The starting design is a nanobody modelled against a helical face and neighbouring strands of an antibiotic biosynthesis monooxygenase from an unclassified Streptomyces.

Target: MIIERATFRIRAGEDDAFQGSFREAVRVISDADGLRSVRLARGVEHPGTYLALLEWDSVDDHMRFRSSEYFETWAGLLRPHYAAAPDAEHYAVVVETHPSERHDA

Starting nanobody: QVQLQESGGGLVQTGGSLRLSCKASGRTSSIYFMAWSRQAPGKQREFVASILKSDGSAYYSGSVKGRFTVSRDNAKETVYLQMNDLKPEDSAVYYCAAAILSSGDYYNDDYDYWGRGTQVTVSS

Computed backbone of the complex, before any changes:
Amino acid sequence: MIIERATFRIRAGEDDAFQGSFREAVRVISDADGLRSVRLARGVEHPGTYLALLEWDSVDDHMRFRSSEYFETWAGLLRPHYAAAPDAEHYAVVVETHPSERHDA
Amino acid sequence: QVQLQESGGGLVQTGGSLRLSCKASGRTSSIYFMAWSRQAPGKQREFVASILKSDGSAYYSGSVKGRFTVSRDNAKETVYLQMNDLKPEDSAVYYCAAAILSSGDYYNDDYDYWGRGTQVTVSS
């Protein structure tokens, strides 16, 4: 399992619009093969900064989405709100625990 | 750096076929996937096809699926686009592009490197 971490810097006054645009973007990506979850979080120390965490089965699955026609729709919904170019990196999960041991693994 | 050079464009009749080539040179080991895009006059550039370097998985736009095939020859650092059953609406400049796995993915640019393009013209 792979975590895609994306960091967004959003223009002052566009937070509500960006969050709305992100919800629309989730509808575009929700059927992508290998996508497990999407989470957007707002910075506590820096409220103009956002963190998106997407879980993928593999880097290849993310790059397949990135190479598809749907990526332009996804990215085009978000671009109007950027104060600076976003960045992204991939992380392999090497340790994971859950508070409940009843979940299927 | 990566340099991309397209070839194989030209004039073809409706229903005909062409095969485009894209040769990559430079730091090609950093390439994660390669893609074909096209741009017709007065229109935005649009995705055509892509192929992952790792396993050769391919993806196609809906407008070309079933007619176009992307393939690769890793030994030659070359990607191909076989275009069959060509239609006038396929007329465009076709660009080869490459993406690397980098921390600089801005969601603004789909690809990190672009070729110069090759013209495909489909006549009636």
């Amino acid at each position: 399992m792979i975590i895609e971490r994306a960091t967004f810097r959003i223009r002052a006054g566009e937070d509500d619009a960006f969050q709305g645009s992100f919800r629309e973007a989730v509808r575009v990506i929700s059927d992508a093969d290998g996508l497990r979850s999407v989470r957007l979080a707002r910075g506590v120390e820096h409220p103009g900064t956002y963190l998106a965490l997407l879980e993928w089965d593999s880097v290849d699955d993310h790059m397949r989405f990135r190479s598809s026609e749907y990526f332009e729709t996804w990215a085009g919904l978000l671009r109007p709100h950027y104060a600076a170019a976003p960045d992204a990196e991939h992380y392999a999960v090497v340790v994971e625990t859950h508070p409940s041991e009843r979940h299927d693994a | 750096q990566v340099q991309l050079q397209e070839s194989g464009g030209g004039l073809v009749q409706t229903g005909g076929s062409l095969r485009l080539s894209c040769k990559a040179s430079g730091r090609t080991s950093s390439i994660y996937f390669m893609a074909w895009s096209r741009q017709a006059p007065g229109k935005q550039r649009e995705f055509v096809a892509s192929i992952l370097k790792s396993d050769g998985s391919a993806y196609y736009s809906g407008s070309v699926k079933g007619r176009f095939t992307v393939s690769r020859d890793n030994a030659k650092e070359t990607v191909y686009l076989q275009m069959n059953d060509l239609k006038p609406e396929d007329s465009a400049v076709y660009y080869c592009a490459a993406a690397i796995l980098s921390s600089g993915d801005y969601y603004n640019d789909d690809y990190d490197y672009w070729g110069r393009g090759t013209q495909v013209t489909v006549s009636s």

All structures and binding effects here are model predictions, and experiments might show otherwise. Numbering runs sequentially along each chain, without an antibody scheme.

CDR1 and CDR2 lie along the target helix from V59 to S67, with framework F47 just beyond its end. CDR3 holds target R66 through a salt bridge from D112 and backbone hydrogen bonds from I100 and D110, while its Y107 reaches target E4, A6 and F8. Each mutant is compared with the parent sequence, the best design up to that point.

L52Y, in CDR2, scores below the parent sequence. The leucine rests against target R64, and with tyrosine the complex cannot be modelled reliably. A rigid ring may be too bulky this close to the helix.

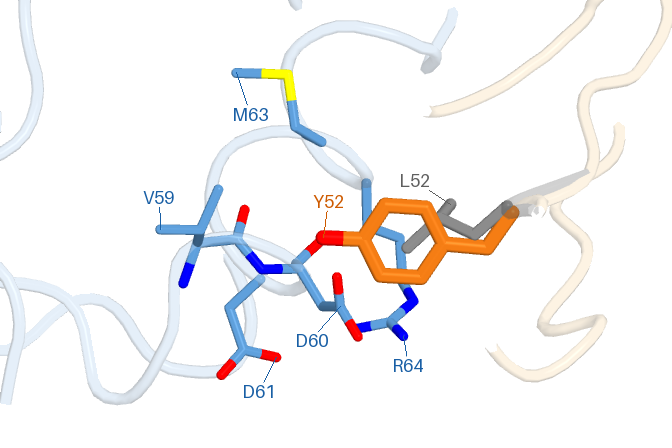
L52Y laid onto the earlier pose near target V59, D60, D61, M63 and R64, with the old side chain gray, the new one orange and target residues blue. In every panel, a dashed line is a polar contact in that particular model; the text goes by what most predictions agree on, which may be fewer bonds.

With Y32L, in CDR1, predicted binding is weaker. The tyrosine covers target V59 and M63 and hydrogen-bonds to D60. The mutant's placement is uncertain, but leucine offers neither the broad ring nor the hydroxyl.

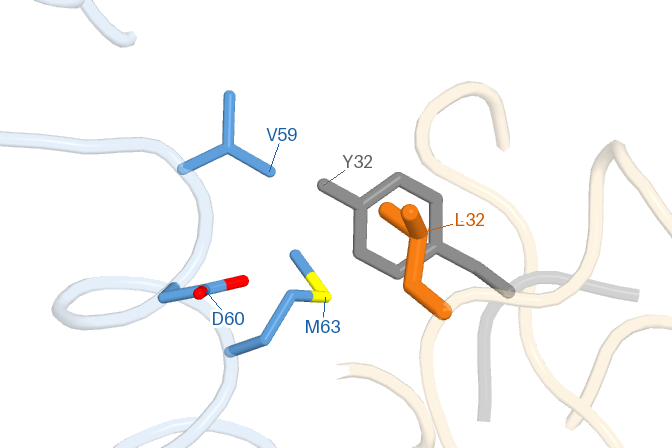
Y32L with target V59, D60 and M63.

Next door, F33Y is predicted to bind worse. The phenylalanine sits against target M63, R66 and S67, and the mutant finds no dependable pose. Perhaps the added hydroxyl lacks room or a partner.

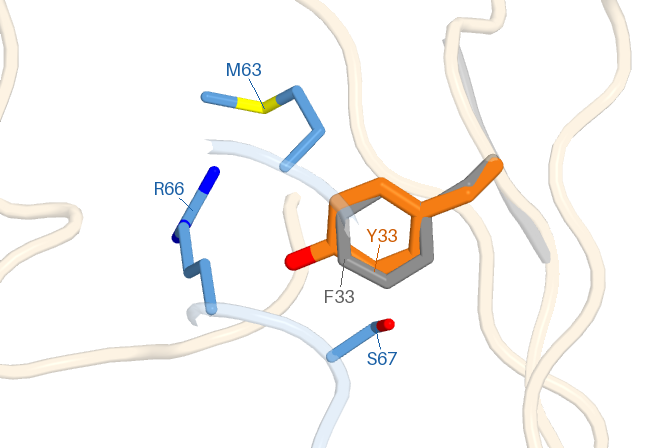
F33Y with target M63, R66 and S67.

L101G, in CDR3, scores below the parent sequence. Glycine removes the side chain that nestles among target V59, M63 and H90, and the docking becomes uncertain. The lost nonpolar contact is a likely cause.

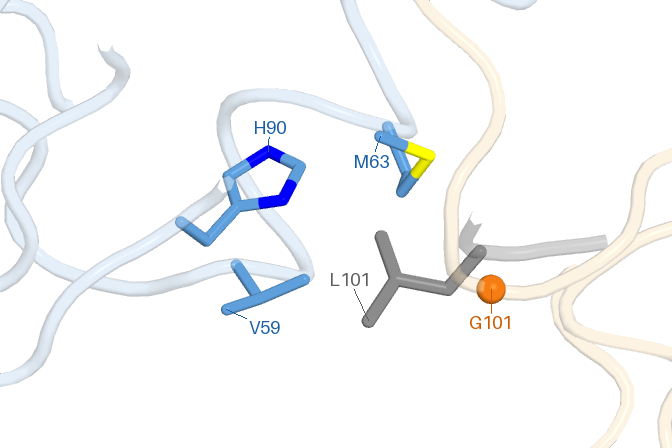
L101G laid onto the earlier pose, with target V59, M63 and H90.

Predicted binding is stronger with N108G, which becomes the parent sequence. The asparagine has a backbone hydrogen bond to target R79, whereas glycine only grazes F71, E72, A75 and R79. The benefit seems to come from a rearranged CDR3: binder Y107 leaves target E4, A6 and F8, and binder Y106 settles onto target A6, F8 and W74.

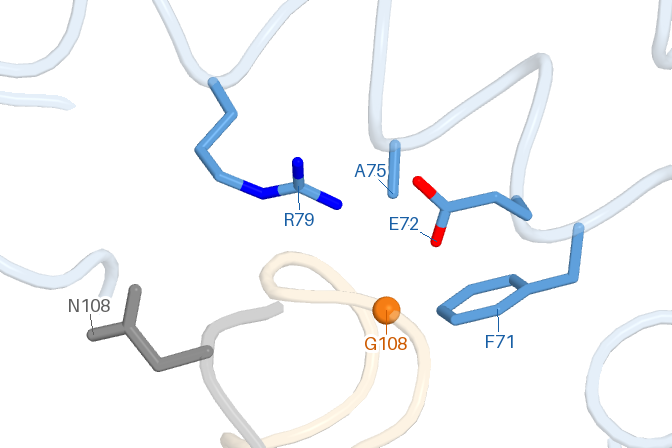
N108G with target F71, E72, A75 and R79, the old binder laid onto the new pose.

The CDR3 pair S103T and D112E scores far below the parent sequence. Beforehand, the serine brushes target P86, D87 and A88, and the aspartate pairs with target R66; afterwards there is no reliable pose. Glutamate keeps the charge but may misplace it, although the threonine could equally be responsible.

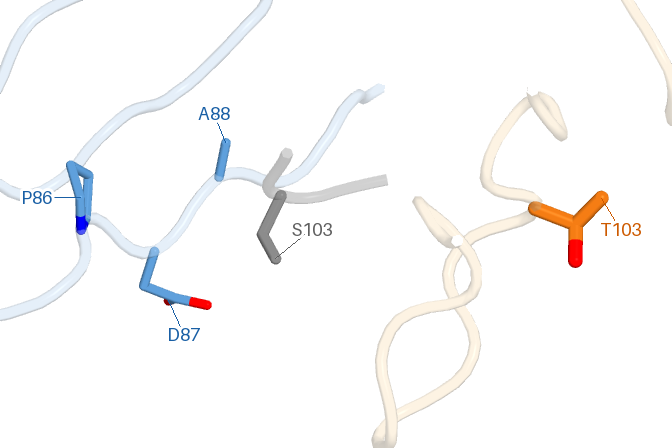
S103T laid onto the earlier pose, with target P86, D87 and A88.

L52M is predicted to bind better and is carried forward. Methionine keeps the contacts leucine now has with target M63 and R64 and adds D60, though binder Y107 loses its backbone hydrogen bond to target R79. A slim, flexible chain probably follows the helix in a way tyrosine cannot.

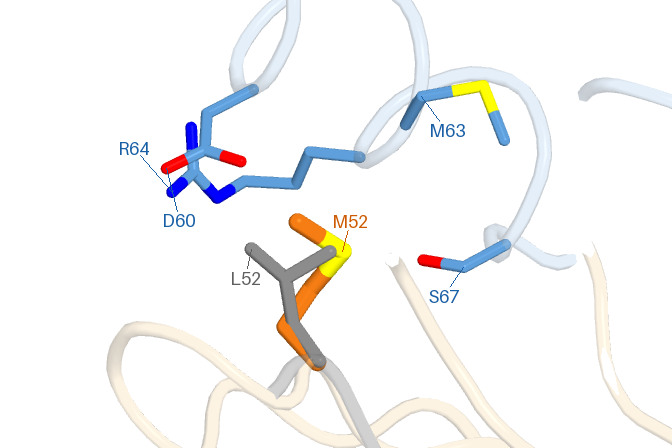
L52M with target D60, M63, R64 and S67.

Together, M52S and D55P make predicted binding much weaker, leaving no trustworthy pose. Serine gives up the methionine's reach across target D60, M63 and R64. Proline constrains the CDR2 backbone and removes the salt bridge that D55 makes with target R64 in this parent. Either could explain the drop.

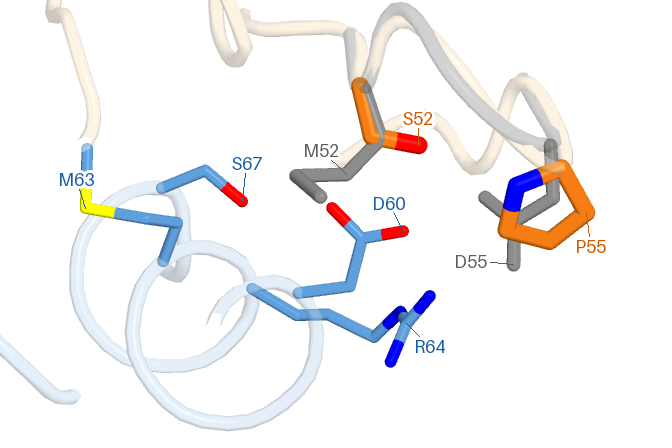
M52S and D55P laid onto the earlier pose, with target D60, M63, R64 and S67.

S54H, also in CDR2, scores far below the parent sequence. Serine hydrogen-bonds to target D60, and the histidine mutant cannot be placed with confidence. That bond may need a small donor at close range.

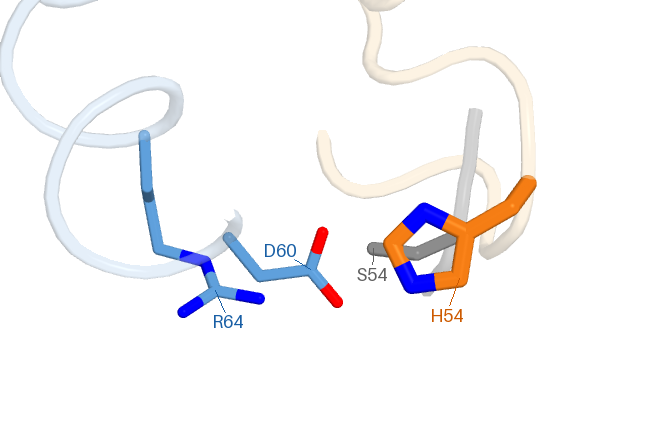
S54H with target D60 and R64.

Y32G is predicted to bind far worse. The tyrosine's contacts in this parent are target V59 and M63, and without it the model finds no settled arrangement. Taken with Y32L, this suggests that the patch needs a broad ring.

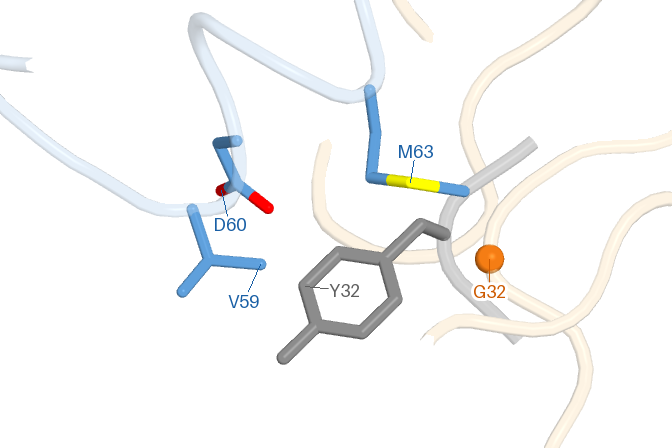
Y32G with target V59, D60 and M63.

L101I scores about level with the parent sequence, which is retained. Isoleucine meets the same target V59, M63 and H90, and binder Y107 regains its backbone bond to target R79. The site appears to need aliphatic bulk without minding where it branches.

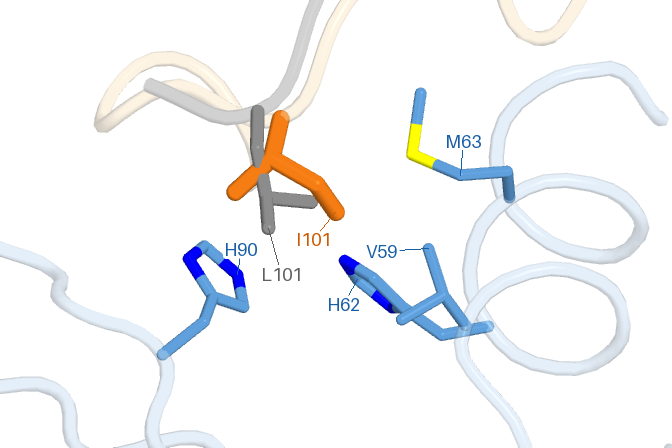
L101I with target V59, H62, M63 and H90.

With D105Y and D110W in CDR3, predicted binding is stronger, and both are kept. Position 105 trades a salt bridge with target R66 for hydrogen bonds to E4 and H90, its ring lying among those residues and H62, R66, F71 and A88. W110 preserves the backbone bond to target R66 and spreads over F71, E72, A75 and R79. Binder S57 also recovers a hydrogen bond to target R64. The extra buried surface plausibly helps, but the credit cannot be divided.

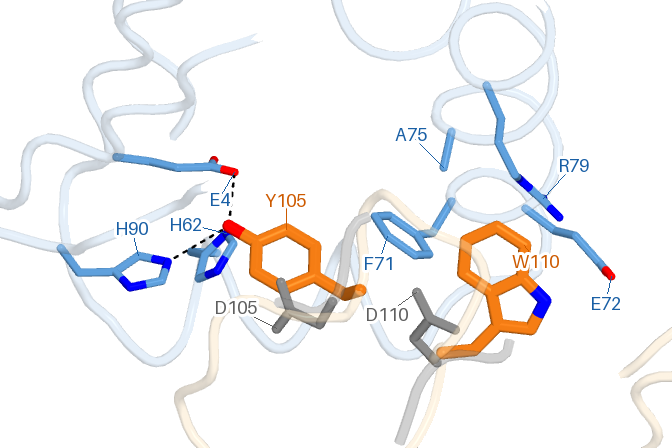
D105Y and D110W with target E4, H62, F71, E72, A75, R79 and H90.

S57W, in CDR2, is predicted to bind worse. Tryptophan leans on target R64 where serine made a hydrogen bond. Binder Y105 loses target H62 and H90, and binder D55 comes close to the like-charged target D60. A new salt bridge from framework R45 to target E72 apparently does not compensate.

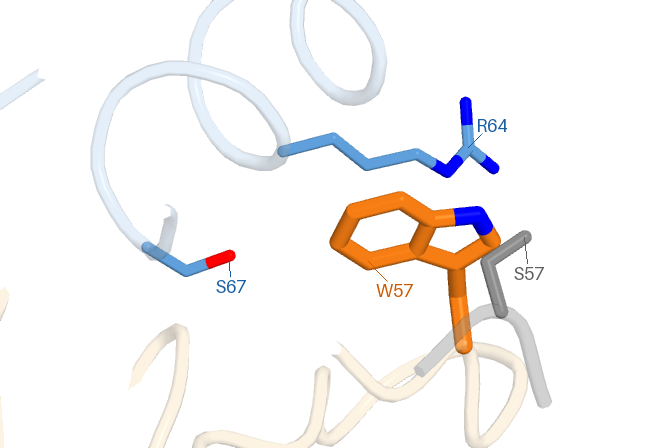
S57W with target R64 and S67.

Y105F with G108I scores above the parent sequence and replaces it. F105 makes no lasting target contact, but binder Y106 moves from target A6 and F8 into the site the old tyrosine held by H62 and R66. Where glycine only skimmed target R79, I108 bonds to it through the backbone and lies against Y82 and P86. Binder Y59 also regains target R64. The gain may reflect the whole loop's new fit, and neither substitution is isolated.

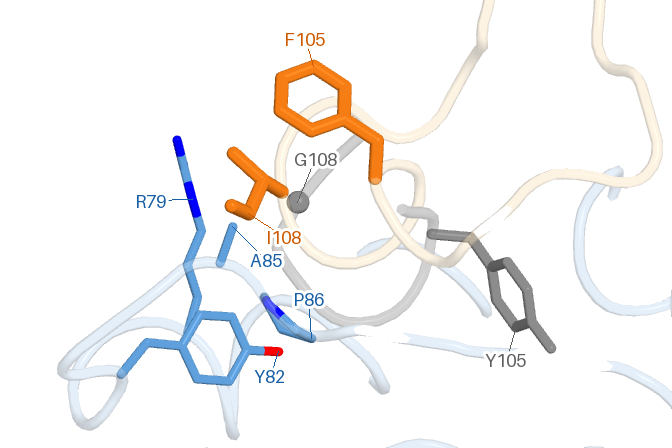
Y105F and G108I with target R79, Y82, A85 and P86, the old binder laid onto the new pose.

Predicted binding is far weaker for F33L with S102D, and the pose is unreliable. Leucine removes the ring from target M63, R66 and S67, while aspartate puts a charge where serine lightly meets target R66, A88 and H90. F33Y has already shown position 33 to be sensitive, but either change could matter here.

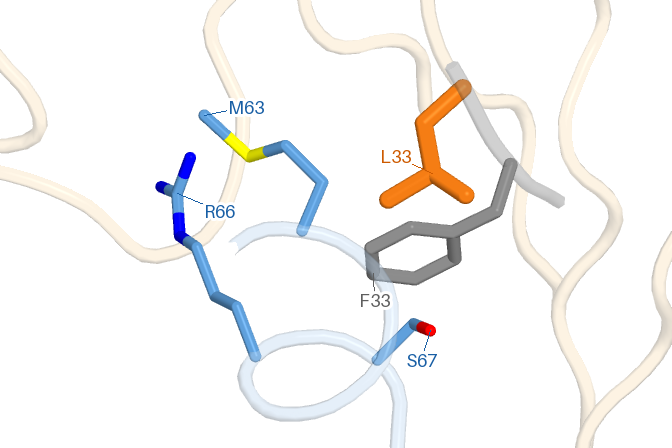
F33L with target M63, R66 and S67.

D112Q scores far below the parent sequence. The salt bridge to target R66 dwindles to a glancing contact, binder Y106 loses target H90, and binder Y59 loses target R64. As a single substitution, it suggests that this charge pair anchors the wider interface.

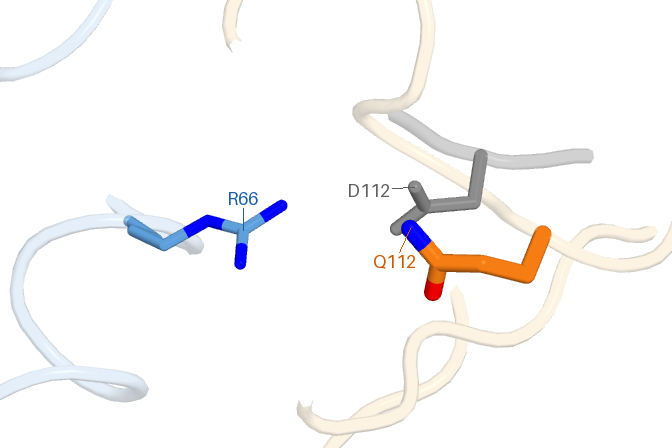
D112Q with target R66.

A99Q with S103W, both in CDR3, is predicted to bind much worse. Their own contacts hardly change: position 99 still grazes target M63 and R66, and 103 keeps its main-chain bond to target A88. However, binder I100 loses its backbone bond to target R66, and binder L101 slips off target V59 and H90. One or both larger side chains may distort the loop.

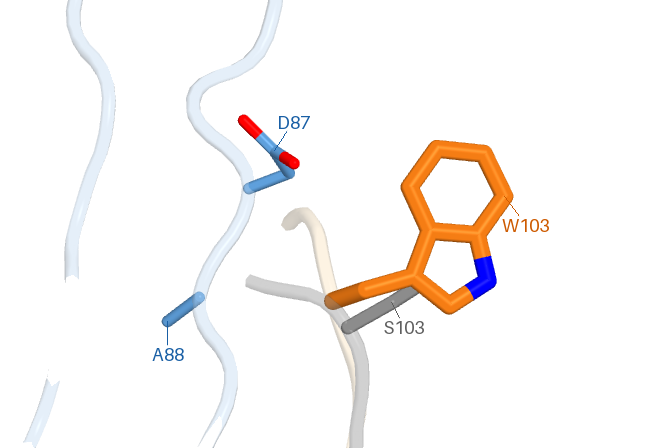
S103W with target D87 and A88.

The best design overall is the Y105F and G108I mutant, which differs from the start by L52M, D105F, N108I and D110W. It scores far above the start, and its interface is modelled with confidence.

Final nanobody: QVQLQESGGGLVQTGGSLRLSCKASGRTSSIYFMAWSRQAPGKQREFVASIMKSDGSAYYSGSVKGRFTVSRDNAKETVYLQMNDLKPEDSAVYYCAAAILSSGFYYIDWYDYWGRGTQVTVSS

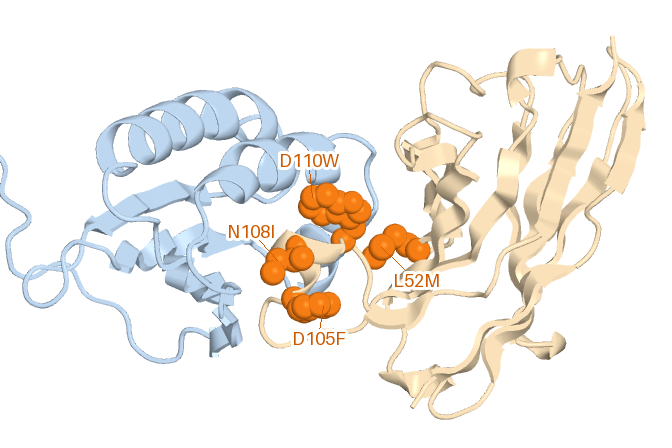
The final complex, with the target pale blue, the binder pale orange and side chains that differ from the start as orange spheres.

The predictions favor a binder that grips target R66 with aspartate at 112 and backbone hydrogen bonds from 100 and 110. Along target V59 to S67, they favor tyrosine at 32, phenylalanine at 33, methionine at 52 and leucine or isoleucine at 101. Target D60 and R64 suit small polar partners, supplied by binder S54, D55 and S57.

Further across, the favored CDR3 is rich in aromatic and nonpolar side chains, though some arrive only in paired substitutions. Binder Y106 sits by target H62 and H90, binder Y107 over target A6, F8 and W74, binder I108 against target Y82 and P86, and binder W110 on target F71, E72 and A75. The predictions argue against rings at binder positions 52, 54 and 57, smaller side chains at 32 and 101, a hydroxyl at 33, enlarging 99 and 103 together, and losing the charge at 112.